An antibody Fv modelled against a Lactococcus plasmid stabilization protein

The starting design was an antibody Fv placed across helices and strands of a plasmid stabilization protein from Lactococcus. All structures and binding effects described here were computed, not measured.

Target: MRGTDLEYRIEYDPSVLDKISDIRDYISNVLLNPTTADKRVKNIFDDIEKIKYMPEGYPSADEKIGKRLSQKFDTRFTLIVSKKYMVFFFIDNQRIVVSHLLPTSTNYFDLFI

Starting design: VH: QVQLVESGGGLVKPGGSLRLSCAASGFDIDLIDMTWIRQAPGQGLEWVSYISFQTGETYYADSVKGRFTISRDNAKNSLFLQMNSLRVEDTAVYYCARKGRLSSWGVWGQGTTVTVSS VL: DIQMTQSPSSLSASVGDRVTITCRASQSINNYLNWYQQKPGKAPKLLIYATDSLESGVPSRFSGSGSGTDFTLTISSLQPEDFATYYCQQYNKFPSYTFGQGTRLEIK

Predicted complex (target, then binder):
Amino acid sequence: MRGTDLEYRIEYDPSVLDKISDIRDYISNVLLNPTTADKRVKNIFDDIEKIKYMPEGYPSADEKIGKRLSQKFDTRFTLIVSKKYMVFFFIDNQRIVVSHLLPTSTNYFDLFI
Amino acid sequence: QVQLVESGGGLVKPGGSLRLSCAASGFDIDLIDMTWIRQAPGQGLEWVSYISFQTGETYYADSVKGRFTISRDNAKNSLFLQMNSLRVEDTAVYYCARKGRLSSWGVWGQGTTVTVSS
Amino acid sequence: DIQMTQSPSSLSASVGDRVTITCRASQSINNYLNWYQQKPGKAPKLLIYATDSLESGVPSRFSGSGSGTDFTLTISSLQPEDFATYYCQQYNKFPSYTFGQGTRLEIK
């Protein structure tokens, strides 16, 4: 199958969207900077959308961490928003599933909980 | 805790209108896709309407197109279904649900009952 | 829209039995199929997504299989709490994620 003939669709795990909401709430309500909060959310989504361009070209998260993050899928990763966040995702046919969004300094061992 | 609570159901005559509400707690409704699904008495589940959080685009089953309108109010963290020109066949329990993993419906409300009868 | 046809419409089984419920799509849906359980007076509950992936908290006696047009839900050893109605749902064609008619599983 030639995957370049079909457009990918981004699917978000609800936990990722909850994390994005937490980021927005912290910047807007704790740091009192709602304009920066809105811009950060936009930048997160814009950078994630770039994964659609050659998603198979991103490096293996499983290899980086030294263990599989999913029993079924090969997990890949990228850094977004000036390397502030690491995004984990996998490819399921024409769907790109974003499974995790974490601060770049996160302890990856806890991802399996 | 993530929770959805529907309200606004009731008894209405054919041709009438109702507005259903779905109050969300434990998550932000502006950052997730939402749907309405209904179940007629003794029958199966039927998808009714969908709203995309990213685009705001709305979608409807053919059976309700032109009569029902899905909307949200992000400030109230609530989803709505405006139902106009109601018919007897619209009688059902109406559930709201939020998108789960891989386009499943992972969290459902308990439902609100709409009865359309003369 | 993609029509989803479940069979049987209802069945009776005893605790400990192995039960298989089938779902057929009117066209290929790849692996884009979910299974739900619904008890009387309650909202549906997601059991399985993507044909064979168990939702968190779902017992391992539930399993799913299939691809293309033909899918199965299997309960390997029925428990008293498994008596319910089961629905399949396709999500291949956005936005009309249609459900099967349901299969009612009753105690024998």
């Amino acid at each position: 199958m030639r995957g370049t003939d079909l457009e990918y669709r981004i699917e978000y795990d609800p936990s990722v969207l909850d994390k994005i909401s937490d980021i927005r709430d912290y910047i807007s309500n704790v740091l009192l900077n709602p304009t920066t909060a809105d811009k950060r959310v936009k930048n997160i989504f814009d950078d994630i959308e770039k994964i659609k361009y050659m998603p198979e070209g991103y490096p293996s998260a499983d290899e980086k961490i030294g263990k599989r993050l999913s029993q079924k899928f090969d997990t890949r990763f990228t850094l977004i928003v000036s390397k502030k966040y690491m995004v984990f995702f996998f490819i399921d046919n024409q769907r790109i599933v974003v499974s995790h969004l974490l601060p770049t300094s996160t302890n990856y061992f806890d991802l399996f909980i | 805790q993530v929770q959805l609570v529907e309200s606004g159901g009731g008894l209405v005559k054919p041709g009438g209108s109702l507005r259903l509400s779905c109050a969300a707690s434990g998550f932000d409704i502006d950052l997730i896709d939402m749907t309405w699904i209904r179940q007629a008495p003794g029958q199966g589940l039927e998808w009714v309407s969908y709203i995309s959080f990213q685009t705001g685009e709305t979608y409807y089953a053919d059976s309700v197109k032109g009569r029902f309108t899905i909307s949200r109010d992000n400030a109230k963290n609530s989803l709505f279904l405006q139902m106009n020109s109601l018919r007897v066949e619209d009688t059902a329990v109406y559930y709201c649900a939020r998108k789960g993993r891989l386009s499943s419906w992972g969290v459902w409300g308990q439902g609100t009952t709409v009865t359309v009868s003369s | 829209d993609i029509q989803m046809t479940q069979s049987p419409s209802s069945l009776s089984a005893s605790v400990g039995d192995r039960v298989t419920i089938t779902c057929r799509a009117s066209q290929s849906i790849n692996n884009y199929l979910n299974w739900y359980q619904q008890k009387p007076g309650k909202a549906p509950k997601l059991l399985i997504y993507a044909t064979d992936s168990l939702e968190s908290g779902v017992p391992s006696r539930f399993s799913g299989s299939g691809s293309g047009t033909d899918f199965t839900l299997t309960i390997s050893s029925l428990q008293p709490e498994d008596f319910a109605t089961y629905y399949c749902q396709q999500y291949n064609k956005f936005p009309s994620y249609t459900f099967g008619q349901g299969t009612r599983l009753e105690i024998k």

Numbering is sequential along each chain. Binder residues are marked VH or VL, and unmarked residues belong to the target.

CDR-H1 and CDR-H2 lay against the helical residues L17, I20, S21, R24 and F45. CDR-H3 reached E11, D13, D18, R95 and V97, while VL met R9, K72 and R95. Each mutant was built on and compared with the best design so far, called the parent sequence.

Mutant 1. VH D28E and VH L31P were combined. The aspartate had bonded to S21 and R24 near the like-charged D25, and the leucine had packed against I20, S21, R24 and F45. The parent sequence was predicted to be by far the better binder. The mutant could not be placed reliably; proline may have shortened the hydrophobic reach and distorted the loop.

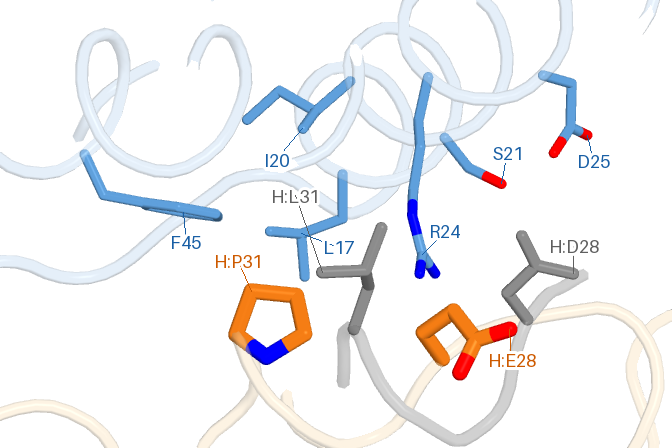
VH L31P and VH D28E, with old side chains gray, new ones orange, and target L17, I20, S21, R24, D25 and F45 blue. Throughout, dashed lines are the polar contacts of just the one model drawn; the text goes by what most predictions agree on, which may be fewer bonds.

Mutant 2. VH L31Y replaced the same leucine, and VL F94Q replaced a ring resting on R9. The mutant was predicted to grip much more loosely than the parent sequence. No dependable pose emerged. Tyrosine may have crowded the helices, and glutamine offered R9 no aromatic face.

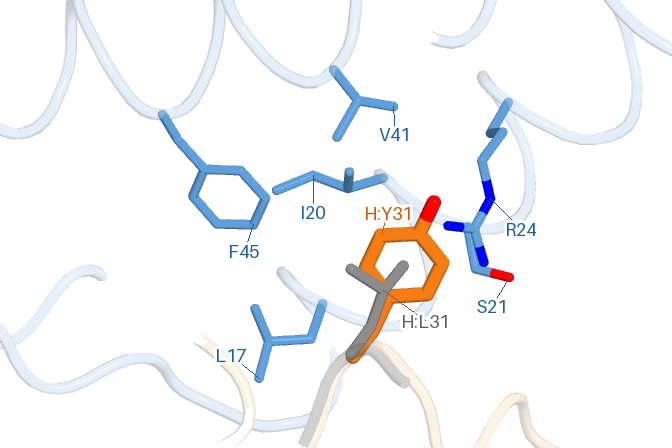
VH L31Y laid onto the parent's pose, near L17, I20, S21, R24, V41 and F45.

Mutant 3. VH D30A removed a salt-bridge partner of R24, and VL Y97W changed a residue with no consistent target contact. Predicted affinity fell. Neither new residue engaged the target. VH F53 gained Y12, but VH D28 lost its hydrogen bond to S21 and VH L31 left R24, suggesting that the acid had helped to seat CDR-H1.

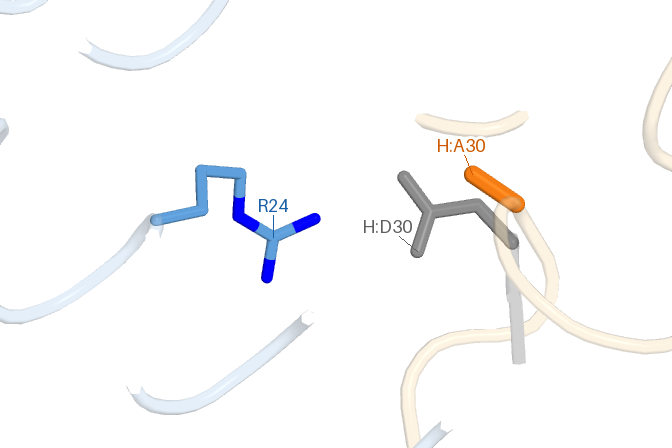
VH D30A beside target R24.

Mutant 4. VH F53L altered a ring packed against L17 and F45, and VH R101V replaced an arginine paired with D13. The parent sequence remained much the stronger predicted binder. The binding mode was uncertain, and either reduced hydrophobic coverage or the missing positive charge could have been responsible.

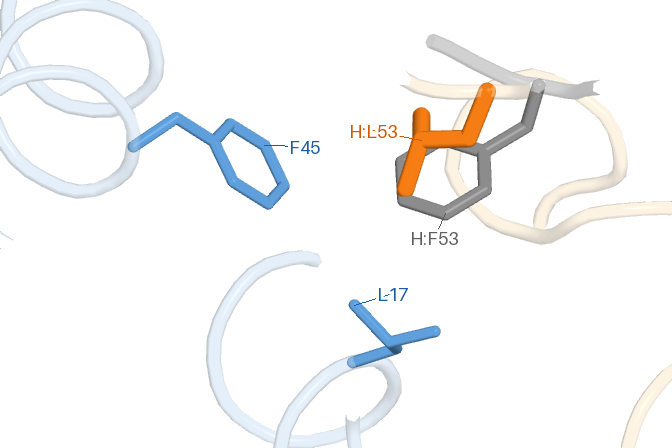
VH F53L with target L17 and F45.

Mutant 5. VH D30I, at the acid facing R24, was paired with VH L31P, at the leucine against the helices. The modelled grip was far looser than that of the parent sequence. No trustworthy complex was obtained, plausibly because neighboring charged and hydrophobic anchors were removed together.

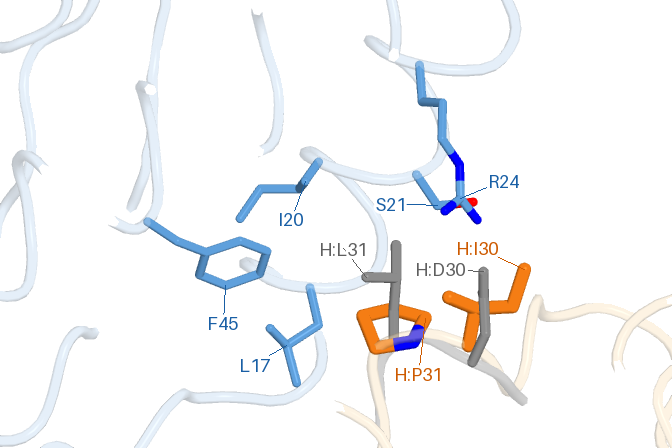
VH L31P and VH D30I laid onto the parent's pose, near L17, I20, S21, R24 and F45.

Mutant 6. VH Q54Y changed a residue that grazed Y12, F45 and E49, and VH G100L one that grazed P14. A large loss of affinity was predicted, and the pose was unresolved. Light contact need not mean spare room: the larger side chains may have clashed, or CDR-H3 may have needed the flexibility of glycine.

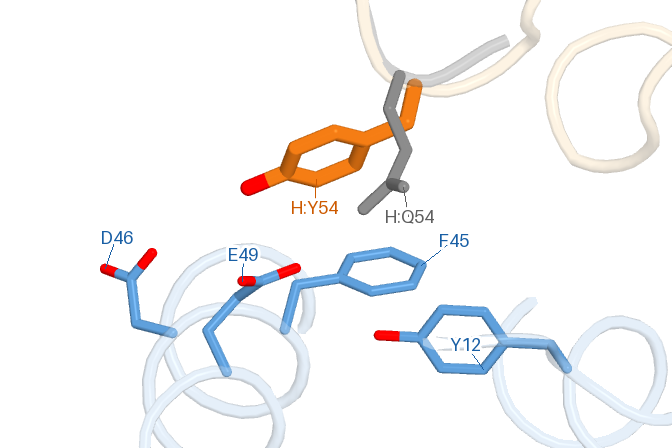
VH Q54Y laid onto the parent's pose, near Y12, F45, D46 and E49.

Mutant 7. VH L31F, VH L102K and VL N92S were introduced together. The original residues had respectively packed against the helices, covered V97 and brushed R95. The parent sequence was predicted to bind far better. The mutant found no reliable position, perhaps because a ring fitted the helical site poorly or because lysine brought charge against hydrophobic V97.

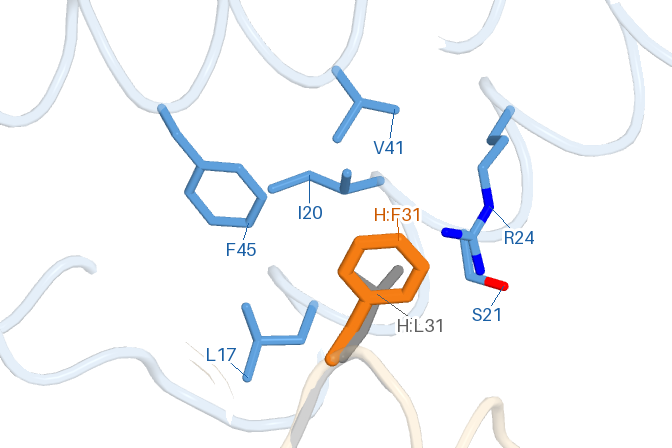
VH L31F laid onto the parent's pose, near L17, I20, S21, R24, V41 and F45.

Mutant 8. VL Y32F, VL N92G and VL F94M altered residues that had lain against R95, skimmed R95 and rested on R9, respectively. The mutant was expected to hold the target much more loosely than the parent sequence. Those contacts nevertheless persisted, VL F32 added N93 and VH F53 added Y12, while VH R101 lost its packing against D13. These small shifts did not explain so large a drop.

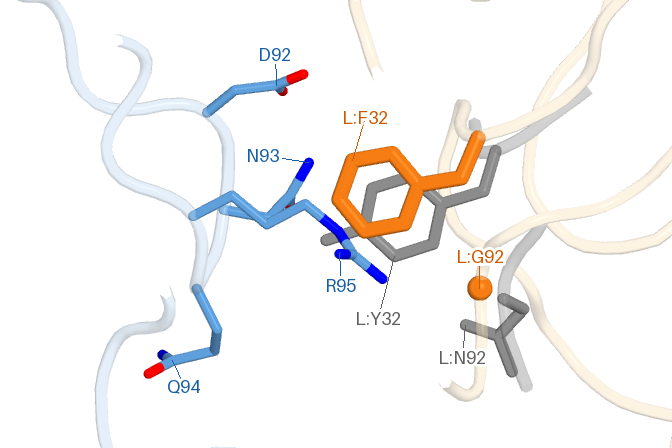
VL Y32F and VL N92G with target D92, N93, Q94 and R95.

Mutant 9. VH L31D replaced the leucine contacting I20, S21, R24 and F45, and VL S53Q changed a serine with no regular partner. Predicted affinity dropped sharply, and no convincing pose was found. Although R24 was nearby, burying a carboxylate against I20 and F45 was probably costly.

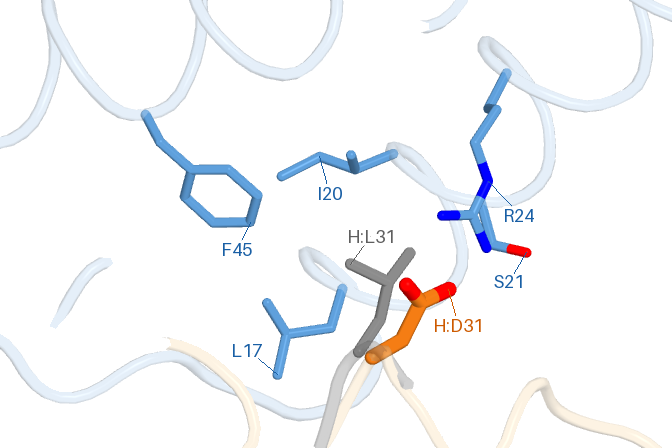
VH L31D laid onto the parent's pose, near L17, I20, S21, R24 and F45.

Mutant 10. VH I32M changed a residue packed against L17, and VL Y32F one packed against R95. The parent sequence was the better predicted binder by a wide margin. Yet methionine added P14, phenylalanine added N93, and VL N31 hydrogen-bonded to N93. The contacts gave no explanation, although VL Y32F, shared with mutant 8, suggested that a polar group mattered there.

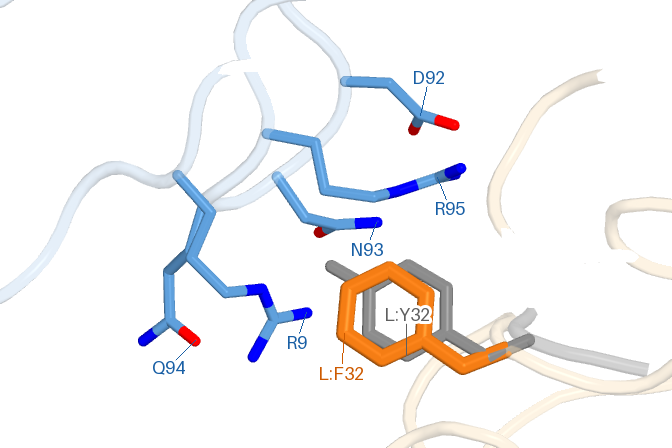
VL Y32F with target R9, D92, N93, Q94 and R95.

Mutant 11. VH D30Y and VL D52W replaced acids paired with R24 and K72, respectively, and VH F53K replaced the ring on L17 and F45. The computed grip was far weaker than that of the parent sequence. Placement was unreliable, likely because salt bridges were removed while a charge was brought to a hydrophobic patch.

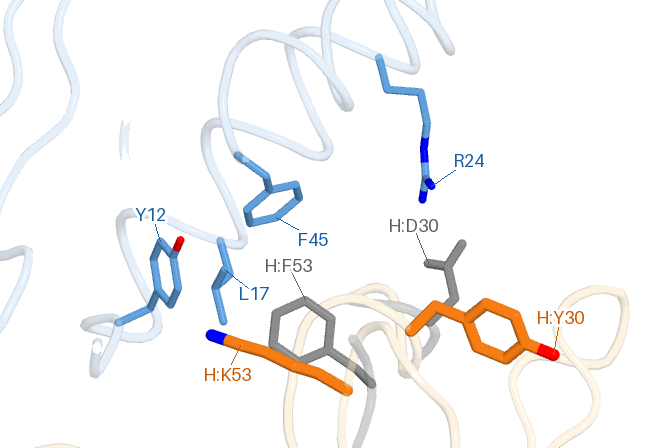
VH F53K and VH D30Y laid onto the parent's pose, near Y12, L17, R24 and F45.

Mutant 12. VH F53H, VH K99V and VH S103Y were combined. The phenylalanine had covered L17 and F45, the lysine had paired with E11 close to R9, and the serine had hydrogen-bonded to E11 and R95. The prediction was a large affinity loss, without a settled pose. Tyrosine may not have fitted the serine's site, and histidine was a more polar partner for the helical patch.

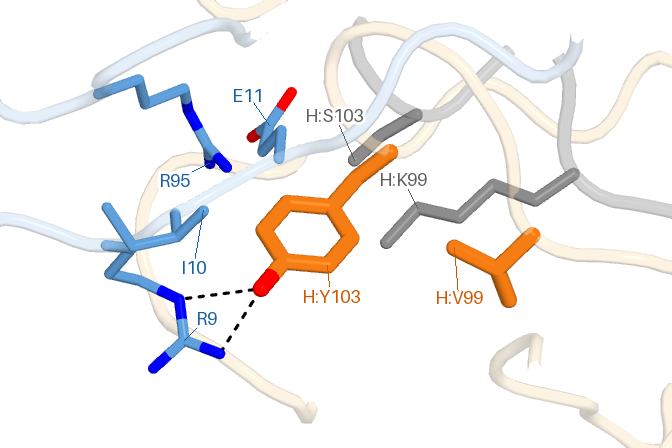
VH S103Y and VH K99V with target R9, I10, E11 and R95.

Mutant 13. VH K99Q neutralized the lysine between the oppositely charged E11 and R9, and VH L102M changed the leucine on V97. The parent sequence was predicted to be outperformed, and both mutations were carried forward. Glutamine only brushed P14 and VH R101 lost its packing against D13, but methionine spread across F90, D92 and V97. Broader packing and relief of repulsion from R9 may have outweighed the lost salt bridge to E11.

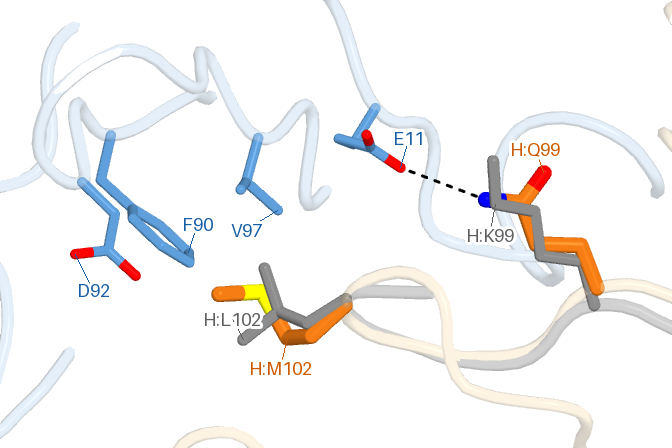
VH L102M and VH K99Q with target E11, F90, D92 and V97.

Mutant 14. VH Q54T shortened the residue skimming Y12, F45 and E49, and VL D52T replaced the acid paired with K72. The mutant was predicted to grip far more loosely than the new parent sequence. Neither threonine kept a stable contact, and VH R98 lost D18, although VH F53 gained Y12. Threonine probably lacked the reach for the first site and the charge for the second.

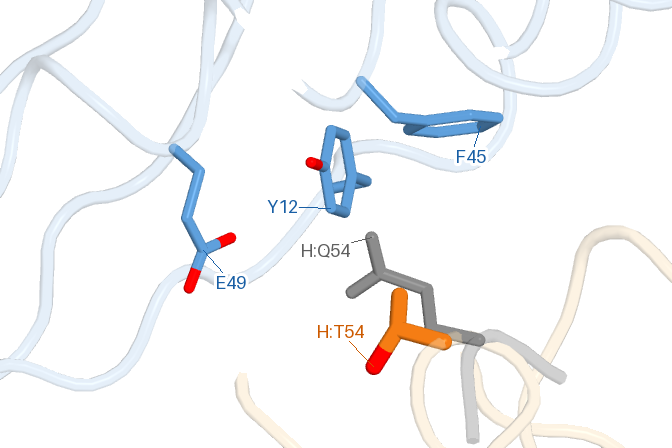
VH Q54T with target Y12, F45 and E49.

Mutant 15. VH D28Y replaced the acid that bonded to S21 and R24 beside D25, and VL F94Y added a hydroxyl to the ring on R9. Predicted affinity rose, and both mutations entered the parent sequence. VH Y28 packed against and hydrogen-bonded to D25, while VL Y94 stayed on R9. VH Q99 gained a hydrogen bond to the Y12 backbone, and VH M102 left D92. Turning repulsion from D25 into attraction plausibly helped, something the glutamate of mutant 1 could not have done.

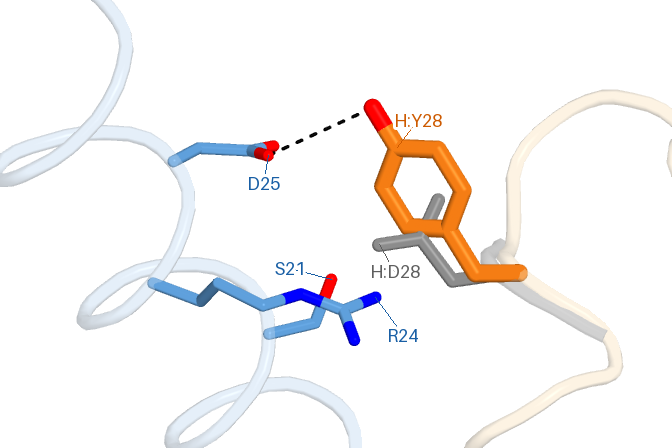
VH D28Y with target S21, R24 and D25.

Mutant 16. VH R98K changed the salt-bridge partner of D18. VL Y32D replaced a tyrosine that by then packed against D92 and R95 and hydrogen-bonded to N93 and the D92 backbone. The parent sequence was roughly matched in predicted binding and was retained. Lysine merely grazed P14, and VH I32 lost L17. Aspartate formed a salt bridge with R95, which may have offset these losses and its proximity to the like-charged D92.

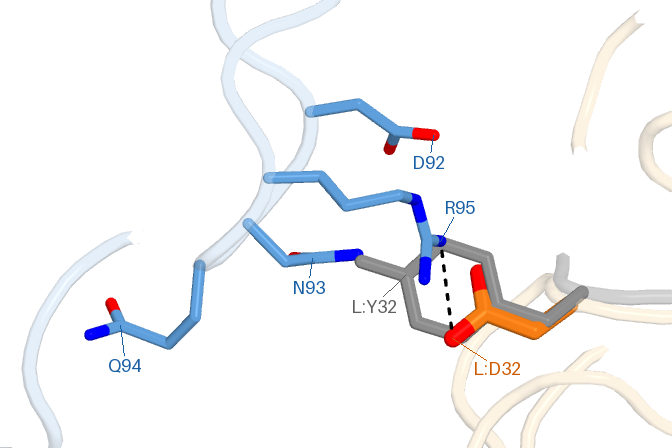
VL Y32D with target D92, N93, Q94 and R95.

Mutant 17. VH I32W enlarged the residue on L17, VH R101K changed the base paired with D13, and VL S53D replaced a serine without a consistent contact. The modelled grip was tighter than that of the parent sequence, and all three were kept. Tryptophan covered P14, L17 and D18, lysine retained D13 and added P14, and aspartate paired with K72. VH Q54 hydrogen-bonded to E49 and VL Y32 to D92, while VH M102 left F90. Wider packing and added charge pairing may both have contributed.

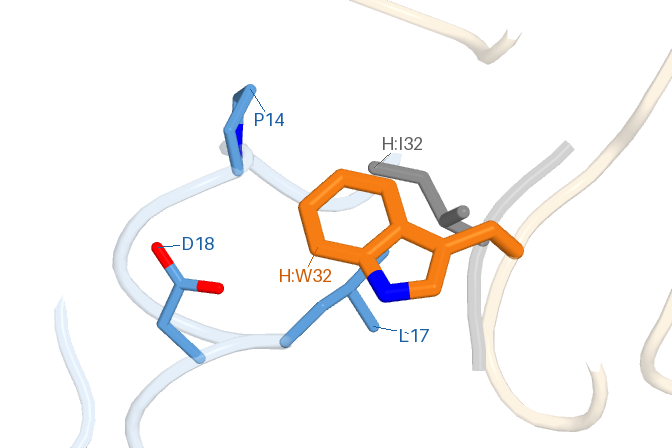
VH I32W with target P14, L17 and D18.

Mutant 18. VH K101S replaced the lysine on D13 and P14, VL D53Q an acid paired with K72, and VL Y91D a tyrosine that packed against R95 and bonded to it through the backbone. A large affinity loss was predicted, so the parent sequence stood. Serine and glutamine made only glancing contacts. VL D91 paired with R95, and VH M102 gained F90 and a backbone bond to R95. However, VH Q54 lost its hydrogen bond to E49, as did VH S103 to R95 and VL Y32 to D92. The new salt bridge apparently could not replace the lost polar network.

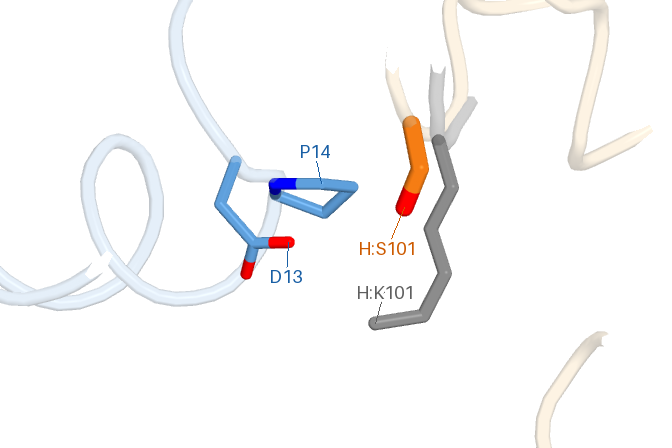
VH K101S with target D13 and P14.

The best design overall was mutant 17, with a confidently modelled interface and far better predicted binding than the start. It carried VH D28Y, I32W, K99Q, R101K and L102M, together with VL S53D and F94Y.

Final design: VH: QVQLVESGGGLVKPGGSLRLSCAASGFYIDLWDMTWIRQAPGQGLEWVSYISFQTGETYYADSVKGRFTISRDNAKNSLFLQMNSLRVEDTAVYYCARQGKMSSWGVWGQGTTVTVSS VL: DIQMTQSPSSLSASVGDRVTITCRASQSINNYLNWYQQKPGKAPKLLIYATDDLESGVPSRFSGSGSGTDFTLTISSLQPEDFATYYCQQYNKYPSYTFGQGTRLEIK

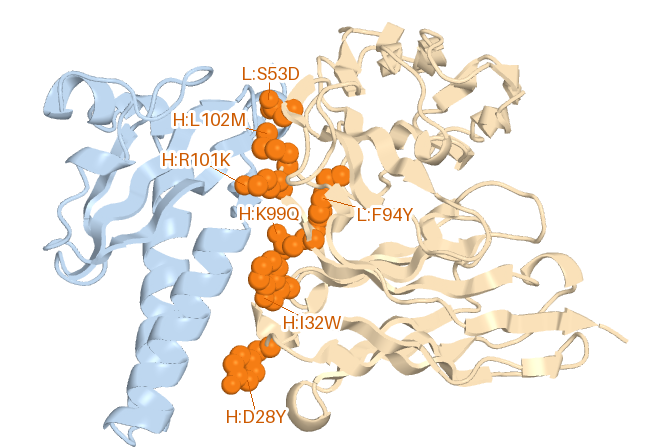
The whole final complex, with the target pale blue, the binder pale orange, and side chains differing from the start as orange spheres.

No mutation was tested alone, so the preferences at single positions remained inferences. On the helical face, the predictions favored hydrophobic coverage: leucine at VH 31 against F45, phenylalanine at VH 53 against L17 and F45, and tryptophan at VH 32 across P14, L17 and D18. On the strands, they favored methionine at VH 102 over V97, a small hydrogen-bonding serine at VH 103 for E11 and R95, and tyrosines at VL 91 and VL 94 against R95 and R9. VL 32 appeared to need a polar group, either tyrosine or aspartate.

The favored charges were an acid at VH 30 for R24, a base at VH 101 for D13, and acids at VL 52 and VL 53 for K72. Where the target presented mixed charges, neutral polar residues were preferred, namely tyrosine at VH 28 and glutamine at VH 99. Glutamine at VH 54 supplied the reach to E49. The predictions argued against proline, aromatic rings or an acid at VH 31, lysine on the hydrophobic patches, added bulk at VH 100 or VH 103, phenylalanine at VL 32, and removal of the charges facing R24, D13 and K72.